A tryptophan sits on a helix of 3-dehydroquinate dehydratase, with charged residues along the same helix and the edge of a β-strand nearby. That patch of surface is our site, and facing it is a minibinder of 68 residues. The structures we look at are computed, and so is the effect of every mutation; nothing here is measured in an experiment.

Here is the target: MKKNINVLLINGPNLNLLGDREKNIYGDKTLSCLINDLKKRSEILNISLNDIQSNAEHVIIEKIHSAKKEKIDYIIINPAAFTHTSIAIRDALIAVTIPFIEVHISNIYARENFRSHSWLSDISKGVITGLGLDGYFWALETISKRCCV

And here is the starting binder: SRLLKELQEVIDKADLPDSLDPSQVIILMNEWVFDPKEGREVKRQFQFTLKKEGGEFKVVYEGSVRIQ

The predicted pose of the binder on its target:
């Protein structure tokens, strides 16, 4: 009997432009190609991966609210700019009590000048930053290791 | 520690590109641990980075702080 883990991947603002801009930093891979590759890996790990990308804060909040009814066991979230601004997304994640991992493609902590903190990092299970797109795959592997025997 | 072993095992499964700058990587893990002085579990955030040694990436523990 296999246990199948339902994971929700949330990508925040402007991540729909992945592979289109700043290719020297983020590479050529589009978001849809990344999602397809993540879904292939998730099948190997016995994970059902659902995904959403939105530039709208309320869309992300409503998706988090419905995650319990959708039987989501774990969330992977790259909140993009909402990392630094959205108490509302923080409160939504607290309210549903679904464990989550926060992912950032670039190292948000290595920028010069004052660094904003993450509104999510203290309530997450972990934060993975600076691994590029491999950060998403590491989040899947981590979930598999912690949830699947 | 068990976190360090867990993270290293995940790294060993990944085929990270040689061009990755390990100094750009920060991994934070949040865990509840028992604090004998307070007689209860407290939440600590553990910080890790990567080093490249002999062509391999190694997970390096950098410290922890109490966050709750």
């Amino acid at each position: 009997m296999k246990k199948n883990i339902n994971v929700l991947l949330i990508n925040g603002p402007n991540l729909n432009l992945l592979g289109d801009r700043e290719k020297n930093i983020y590479g050529d891979k589009t978001l849809s190609c990344l999602i397809n590759d993540l879904k292939k890996r998730s099948e190997i790990l016995n994970i059902s991966l659902n995904d959403i990308q939105s530039n709208a804060e309320h869309v992300i909040i409503e998706k988090i609210h419905s995650a319990k009814k959708e039987k989501i066991d774990y969330i992977i979230i790259n909140p993009a700019a909402f990392t630094h601004t959205s108490i509302a997304i923080r409160d939504a994640l607290i309210a549903v009590t679904i464990p989550f991992i926060e992912v950032h493609i670039s190292n948000i902590y290595a920028r010069e000048n004052f660094r904003s903190h993450s509104w999510l990092s203290d309530i997450s299970k972990g934060v993975i930053t600076g691994l590029g797109l491999d950060g998403y795959f590491w989040a899947l592997e981590t979930i598999s290791k912690r949830c699947c025997v | 520690s068990r976190l360090l072993k867990e993270l290293q095992e995940v790294i060993d499964k990944a085929d990270l590109p040689d061009s990755l700058d390990p100094s750009q990587v920060i991994i934070l893990m949040n865990e509840w641990v028992f604090d004998p002085k307070e007689g209860r579990e407290v939440k600590r955030q553990f910080q890790f980075t990567l080093k490249k040694e002999g062509g391999e990436f190694k997970v390096v523990y950098e410290g922890s702080v109490r966050i709750q």

The tryptophan is the target's W138, and the binder meets it with V10 and I11 from its helix and I27 from its first strand. That strand also pairs with the target's backbone at K125, V127 and T129. Throughout, residues numbered above 100 belong to the target. We compare each design with the best one so far, which I call the parent.

We begin in a binder loop with P17N, and computed binding goes down. The proline only grazes the target's D134, whereas the asparagine makes a backbone hydrogen bond to it, and the binder's F57 comes up against L131. Those gains don't explain a loss. Perhaps the rigid proline helps hold the loop in shape.

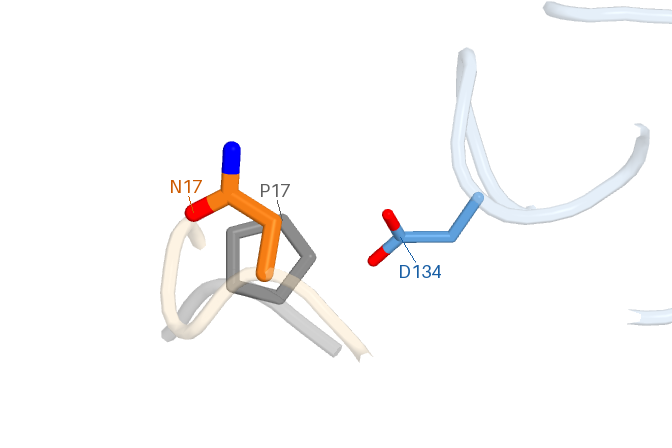
P17N beside the target's D134, with the old binder laid onto the new pose, the old side chain gray, the new one orange and the target residue blue. The close-ups each come from a single predicted structure, whose polar contacts are dashed; some don't hold up in repeat predictions, and the text doesn't count them.

Now take A14M, just past the helix, together with G63R in the third strand. Computed binding drops sharply. Neither original residue has a steady contact with the target. The methionine reaches D134 and W138, and F57 meets L131, but I11 loses its hold on the tryptophan and the arginine finds no partner. The methionine may be displacing I11, or the arginine may disturb the binder's fold; this pair cannot tell us which.

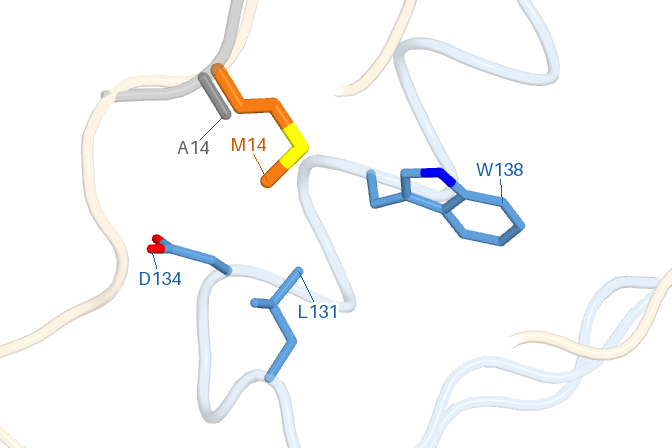
A14M, with the target's L131, D134 and W138.

With E41K, in the second strand, computed binding stays about where it is. Neither side chain engages the target steadily, which is probably why even a reversal of charge goes unnoticed.

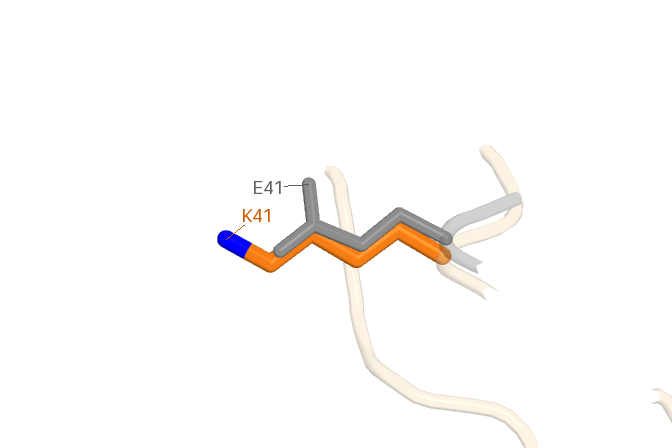
E41K, with no target residue near enough to draw.

Combining E9I in the helix with L28A in the first strand sends computed binding down. Isoleucine cannot replace the glutamate's salt bridge to the target's K145. Alanine keeps the backbone hydrogen bond with V127 but gives up the leucine's side-chain packing there, and the binder's Q24 loses its bond to N107. Either mutation could account for the cost.

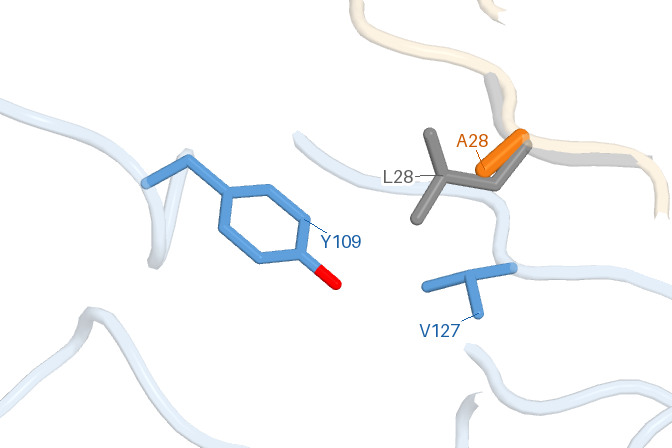
L28A, with the target's Y109 and V127.

What about Q24L, in the loop before the first strand, with K43L in the second? Computed binding falls. Position 24 keeps its hydrogen bond to N107, since that bond comes from the binder's backbone. At 43, the lysine donates a hydrogen bond to the backbone of the target's D122, and a leucine side chain has nothing to donate. That is the likelier cause, though we haven't isolated it.

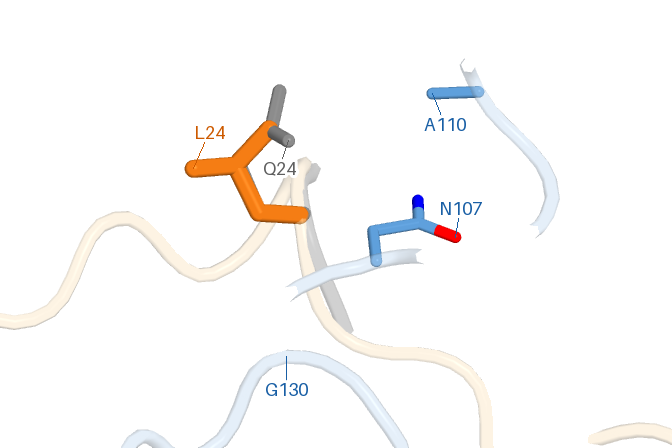
Q24L among the target's N107, A110 and G130.

The next design has L16W in a loop and M29D in the first strand, and computed binding goes a long way down. The new tryptophan lies against both L131 and D134, but the binder's L20 comes off L131. The aspartate forms a salt bridge with R146, which the methionine only brushes, but E31 loses its own bridge to that arginine, and E6 slips off K145. Each newcomer seems to take a partner from a residue already using it.

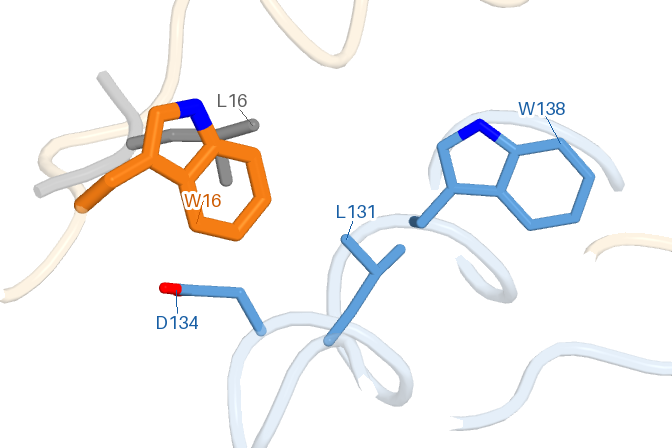
L16W, with the target's L131, D134 and W138.

Back in the helix we have I11L, and computed binding goes up by a large margin. Both side chains rest against the target's W138, so the list of partners doesn't explain it. Isoleucine branches right beside the backbone, while leucine branches one carbon farther out, which generally suits a helix and may fit the indole ring better. This design becomes the parent.

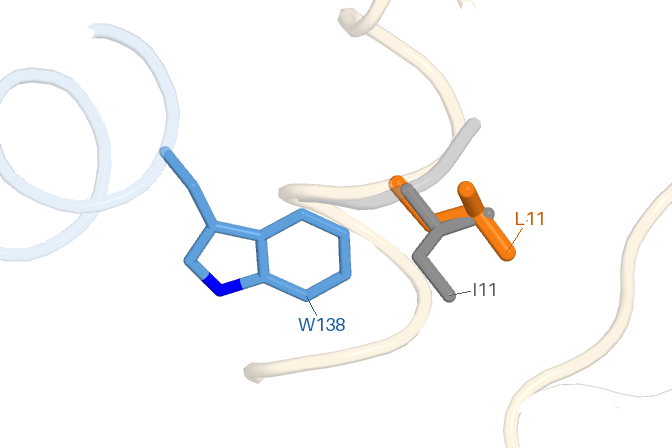
I11L beside the target's W138.

To that parent we add D12A in the helix and A14M just beyond it. Computed binding rises. Position 12 has no steady target contact before or after, while the methionine stretches across D134, F137 and W138, as a flexible, nonpolar chain can do among aromatic rings. You saw this methionine in a design that falls sharply, but there it comes with I11 and R63, so its surroundings apparently matter. Alanine may also help by stabilizing the helix, and I can't divide the credit. Both mutations join I11L in the new parent.

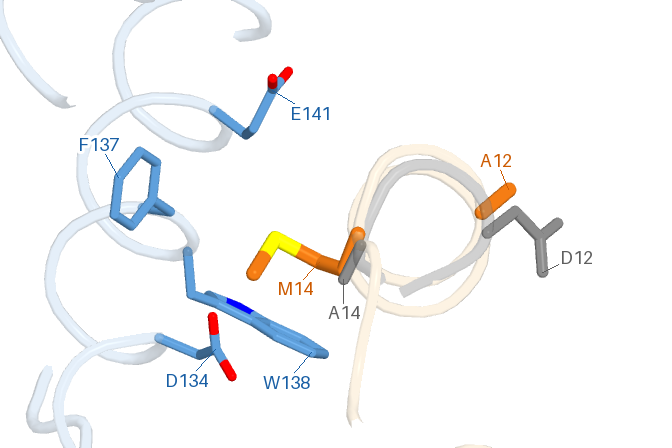
A14M and D12A, with the target's D134, F137, W138 and E141.

L20M in a loop, paired with I26V in the first strand, leaves computed binding essentially level. Methionine takes over the leucine's contact with L131. Valine still meets Y109 and keeps the backbone pairing with T129, adding a further hydrogen bond to that residue. Similar side chains appear to do similar jobs, and we keep the parent.

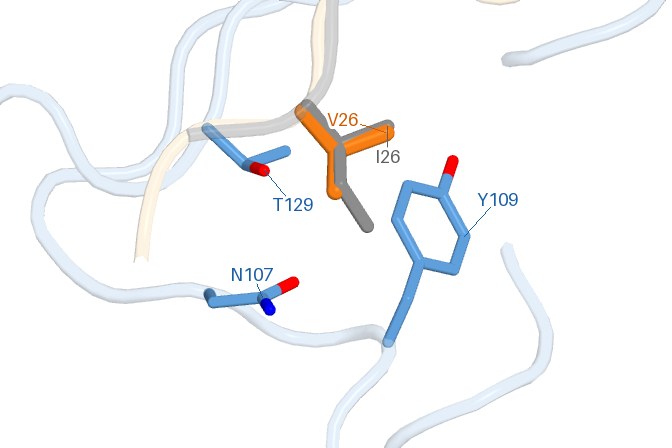
I26V, with the target's N107, Y109 and T129.

Pair L20M with the helix mutation L7F instead, and computed binding goes down steeply. Phenylalanine touches W138, as the leucine does, but residue 20 now shifts from L131 to G132. The binder's L16 also leaves L131 and K13 leaves E141, although I27 gains I128 and F57 gains L131. Since L20M is tolerated in the previous design, I suspect the bulky ring at 7 of rearranging the interface, but we don't see it alone.

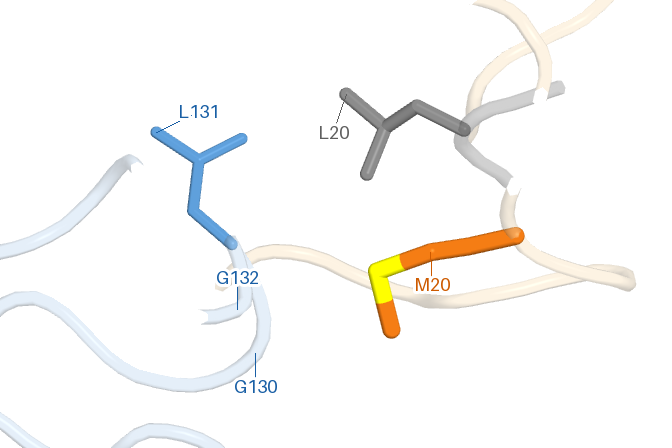
L20M near the target's G130, L131 and G132.

Next come A12G in the helix and Q47R in the second strand, and computed binding hardly moves. Neither position makes a lasting contact with the target in either form. The binder's I27 picks up I128, to no evident benefit.

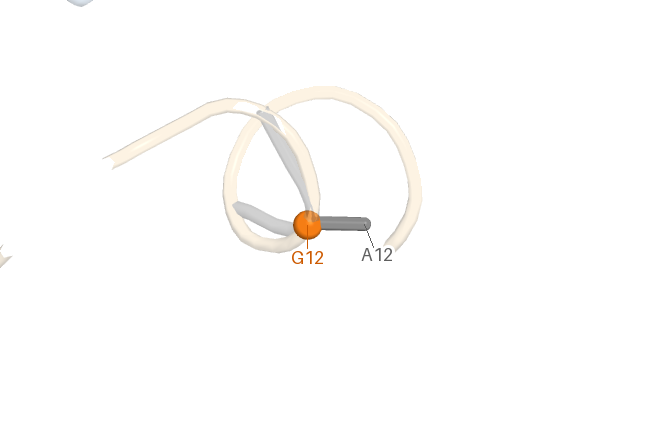
A12G, with no target residue within drawing range.

Within the first strand, I27T and N30K together bring computed binding far down. The smaller, polar threonine only skims W138, where isoleucine sits firmly against it. At 30, asparagine hydrogen-bonds to the backbones of S121 and S124 and to the S124 side chain. Lysine keeps much of this and adds contacts with S121 and K125, but loses the bond to the S124 backbone. Both the thinner cover on the tryptophan and the altered polar network are plausible causes.

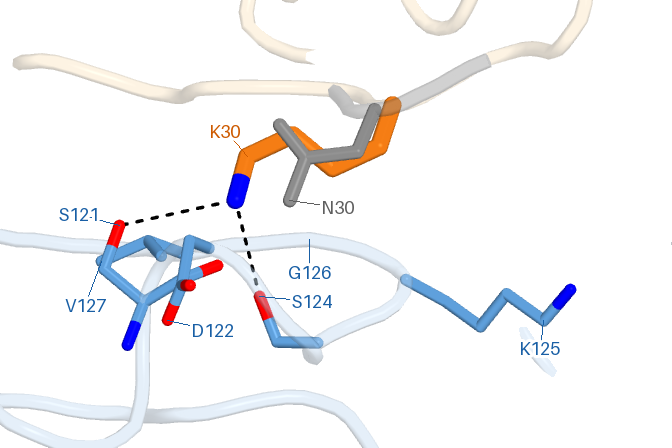
N30K, with the target's S121, D122 and S124 through V127.

On the same strand, L28F makes no real difference to computed binding. Phenylalanine lies against Y109 and V127 just as the parent's leucine does, and the backbone bond to V127 holds. There seems to be room for a ring here, but no reward for one.

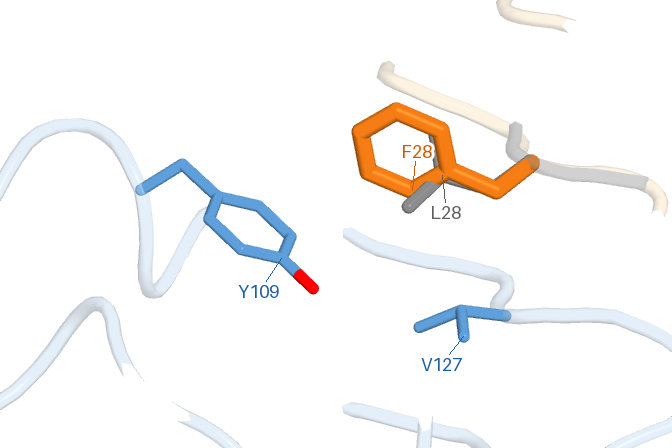
L28F beside the target's Y109 and V127.

Just before that strand is V25L, which lowers computed binding. Both side chains contact the target's L131, so the contacts give no explanation. My inference is that the compact valine fits this loop more comfortably than something longer.

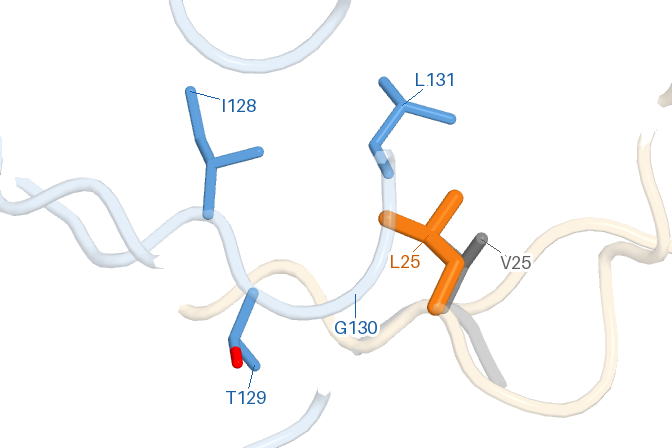
V25L, with the target's I128, T129, G130 and L131.

For Q45T, in the second strand, computed binding holds steady. The glutamine makes only glancing contact with S121 and the threonine has no steady contact, so there is presumably little to lose.

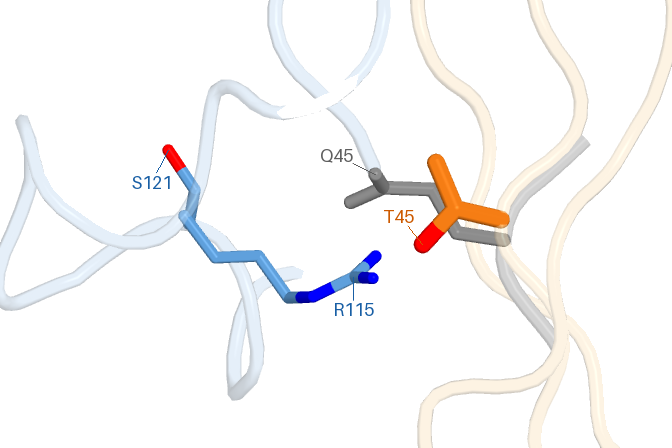
Q45T, with the target's R115 and S121.

We return to the first strand with L28I, and computed binding is about the same as the parent's. The contacts with Y109 and V127 persist, backbone bond included. Leucine, phenylalanine and isoleucine all serve here, which suggests that this spot cares more about nonpolar bulk than exact shape.

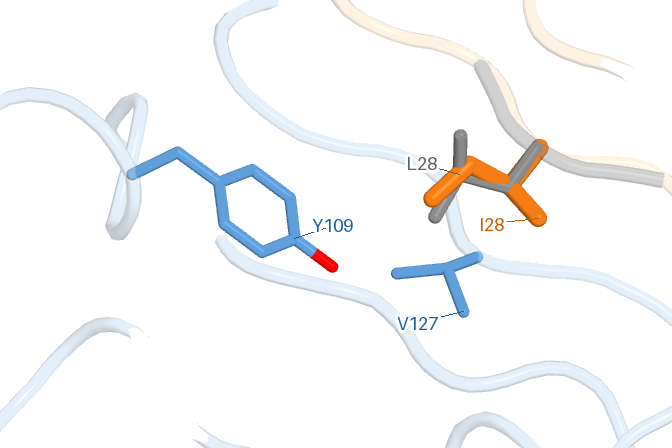
L28I beside the target's Y109 and V127.

Now put V25Y in the loop together with N30L in the first strand. Computed binding goes down heavily. Tyrosine keeps L131 and reaches W138, and I27 gains I128. Leucine at 30 leans on D122 and K125 and keeps the backbone pairing, but it cannot make the asparagine's hydrogen bonds to S121 and S124. Leaving those polar groups without their partner is probably costly, and V25L suggests that extra bulk at 25 may hurt as well.

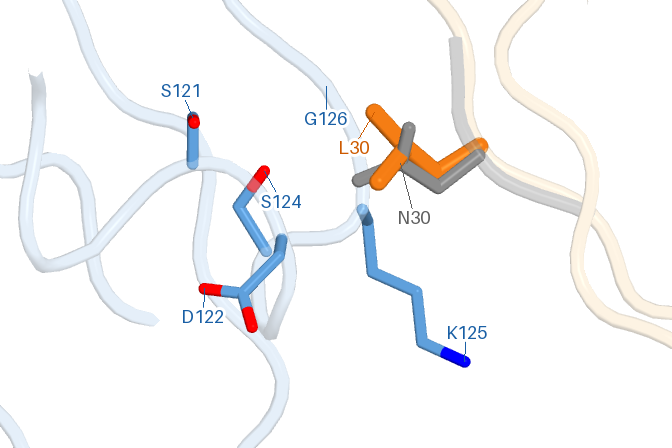
N30L, with the target's S121, D122, S124, K125 and G126.

So the best design overall carries I11L, D12A and A14M. Its computed binding is far above that of the starting binder, and its interface is predicted with confidence.

Here is its sequence: SRLLKELQEVLAKMDLPDSLDPSQVIILMNEWVFDPKEGREVKRQFQFTLKKEGGEFKVVYEGSVRIQ

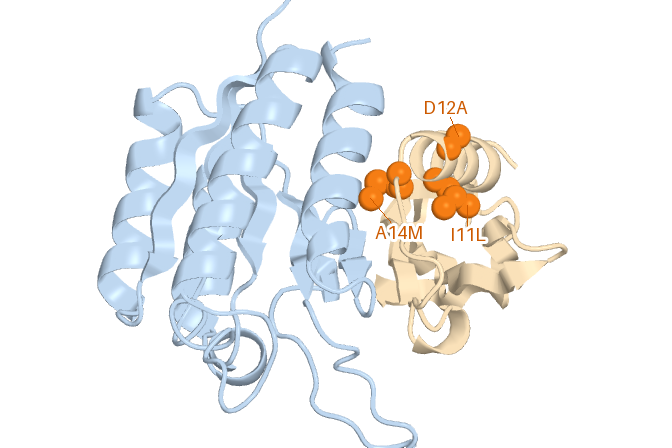
The whole final complex, with the target pale blue, the binder pale orange and the side chains that differ from the start as orange spheres.

What, then, does this target want? The predictions favor a closely fitted nonpolar cover for its W138, made from the binder's L7, V10, L11, M14 and I27. Leucine at 11 is the clearest single lesson, and methionine at 14 is favored in the company of L11 and A12. Beside that cover, L16, L20 and a compact V25 gather around the target's L131. Designs with an aromatic ring at 7, 16 or 25 all fare much worse, though each carries a second mutation.

Along the target's strand, the predictions favor backbone pairing through binder positions 26, 28 and 30, with a branched nonpolar residue at 26, a sizeable nonpolar one at 28, and asparagine at 30 for the serines. Around the rim, they favor keeping E9 for the target's K145, E6 and E31 for R146, and K43 for the backbone of D122, along with the loop proline at 17. Positions 41, 45 and 47 look tolerant. What they argue against is trading those polar partnerships for nonpolar side chains, or adding a contact that pushes an existing one out of place.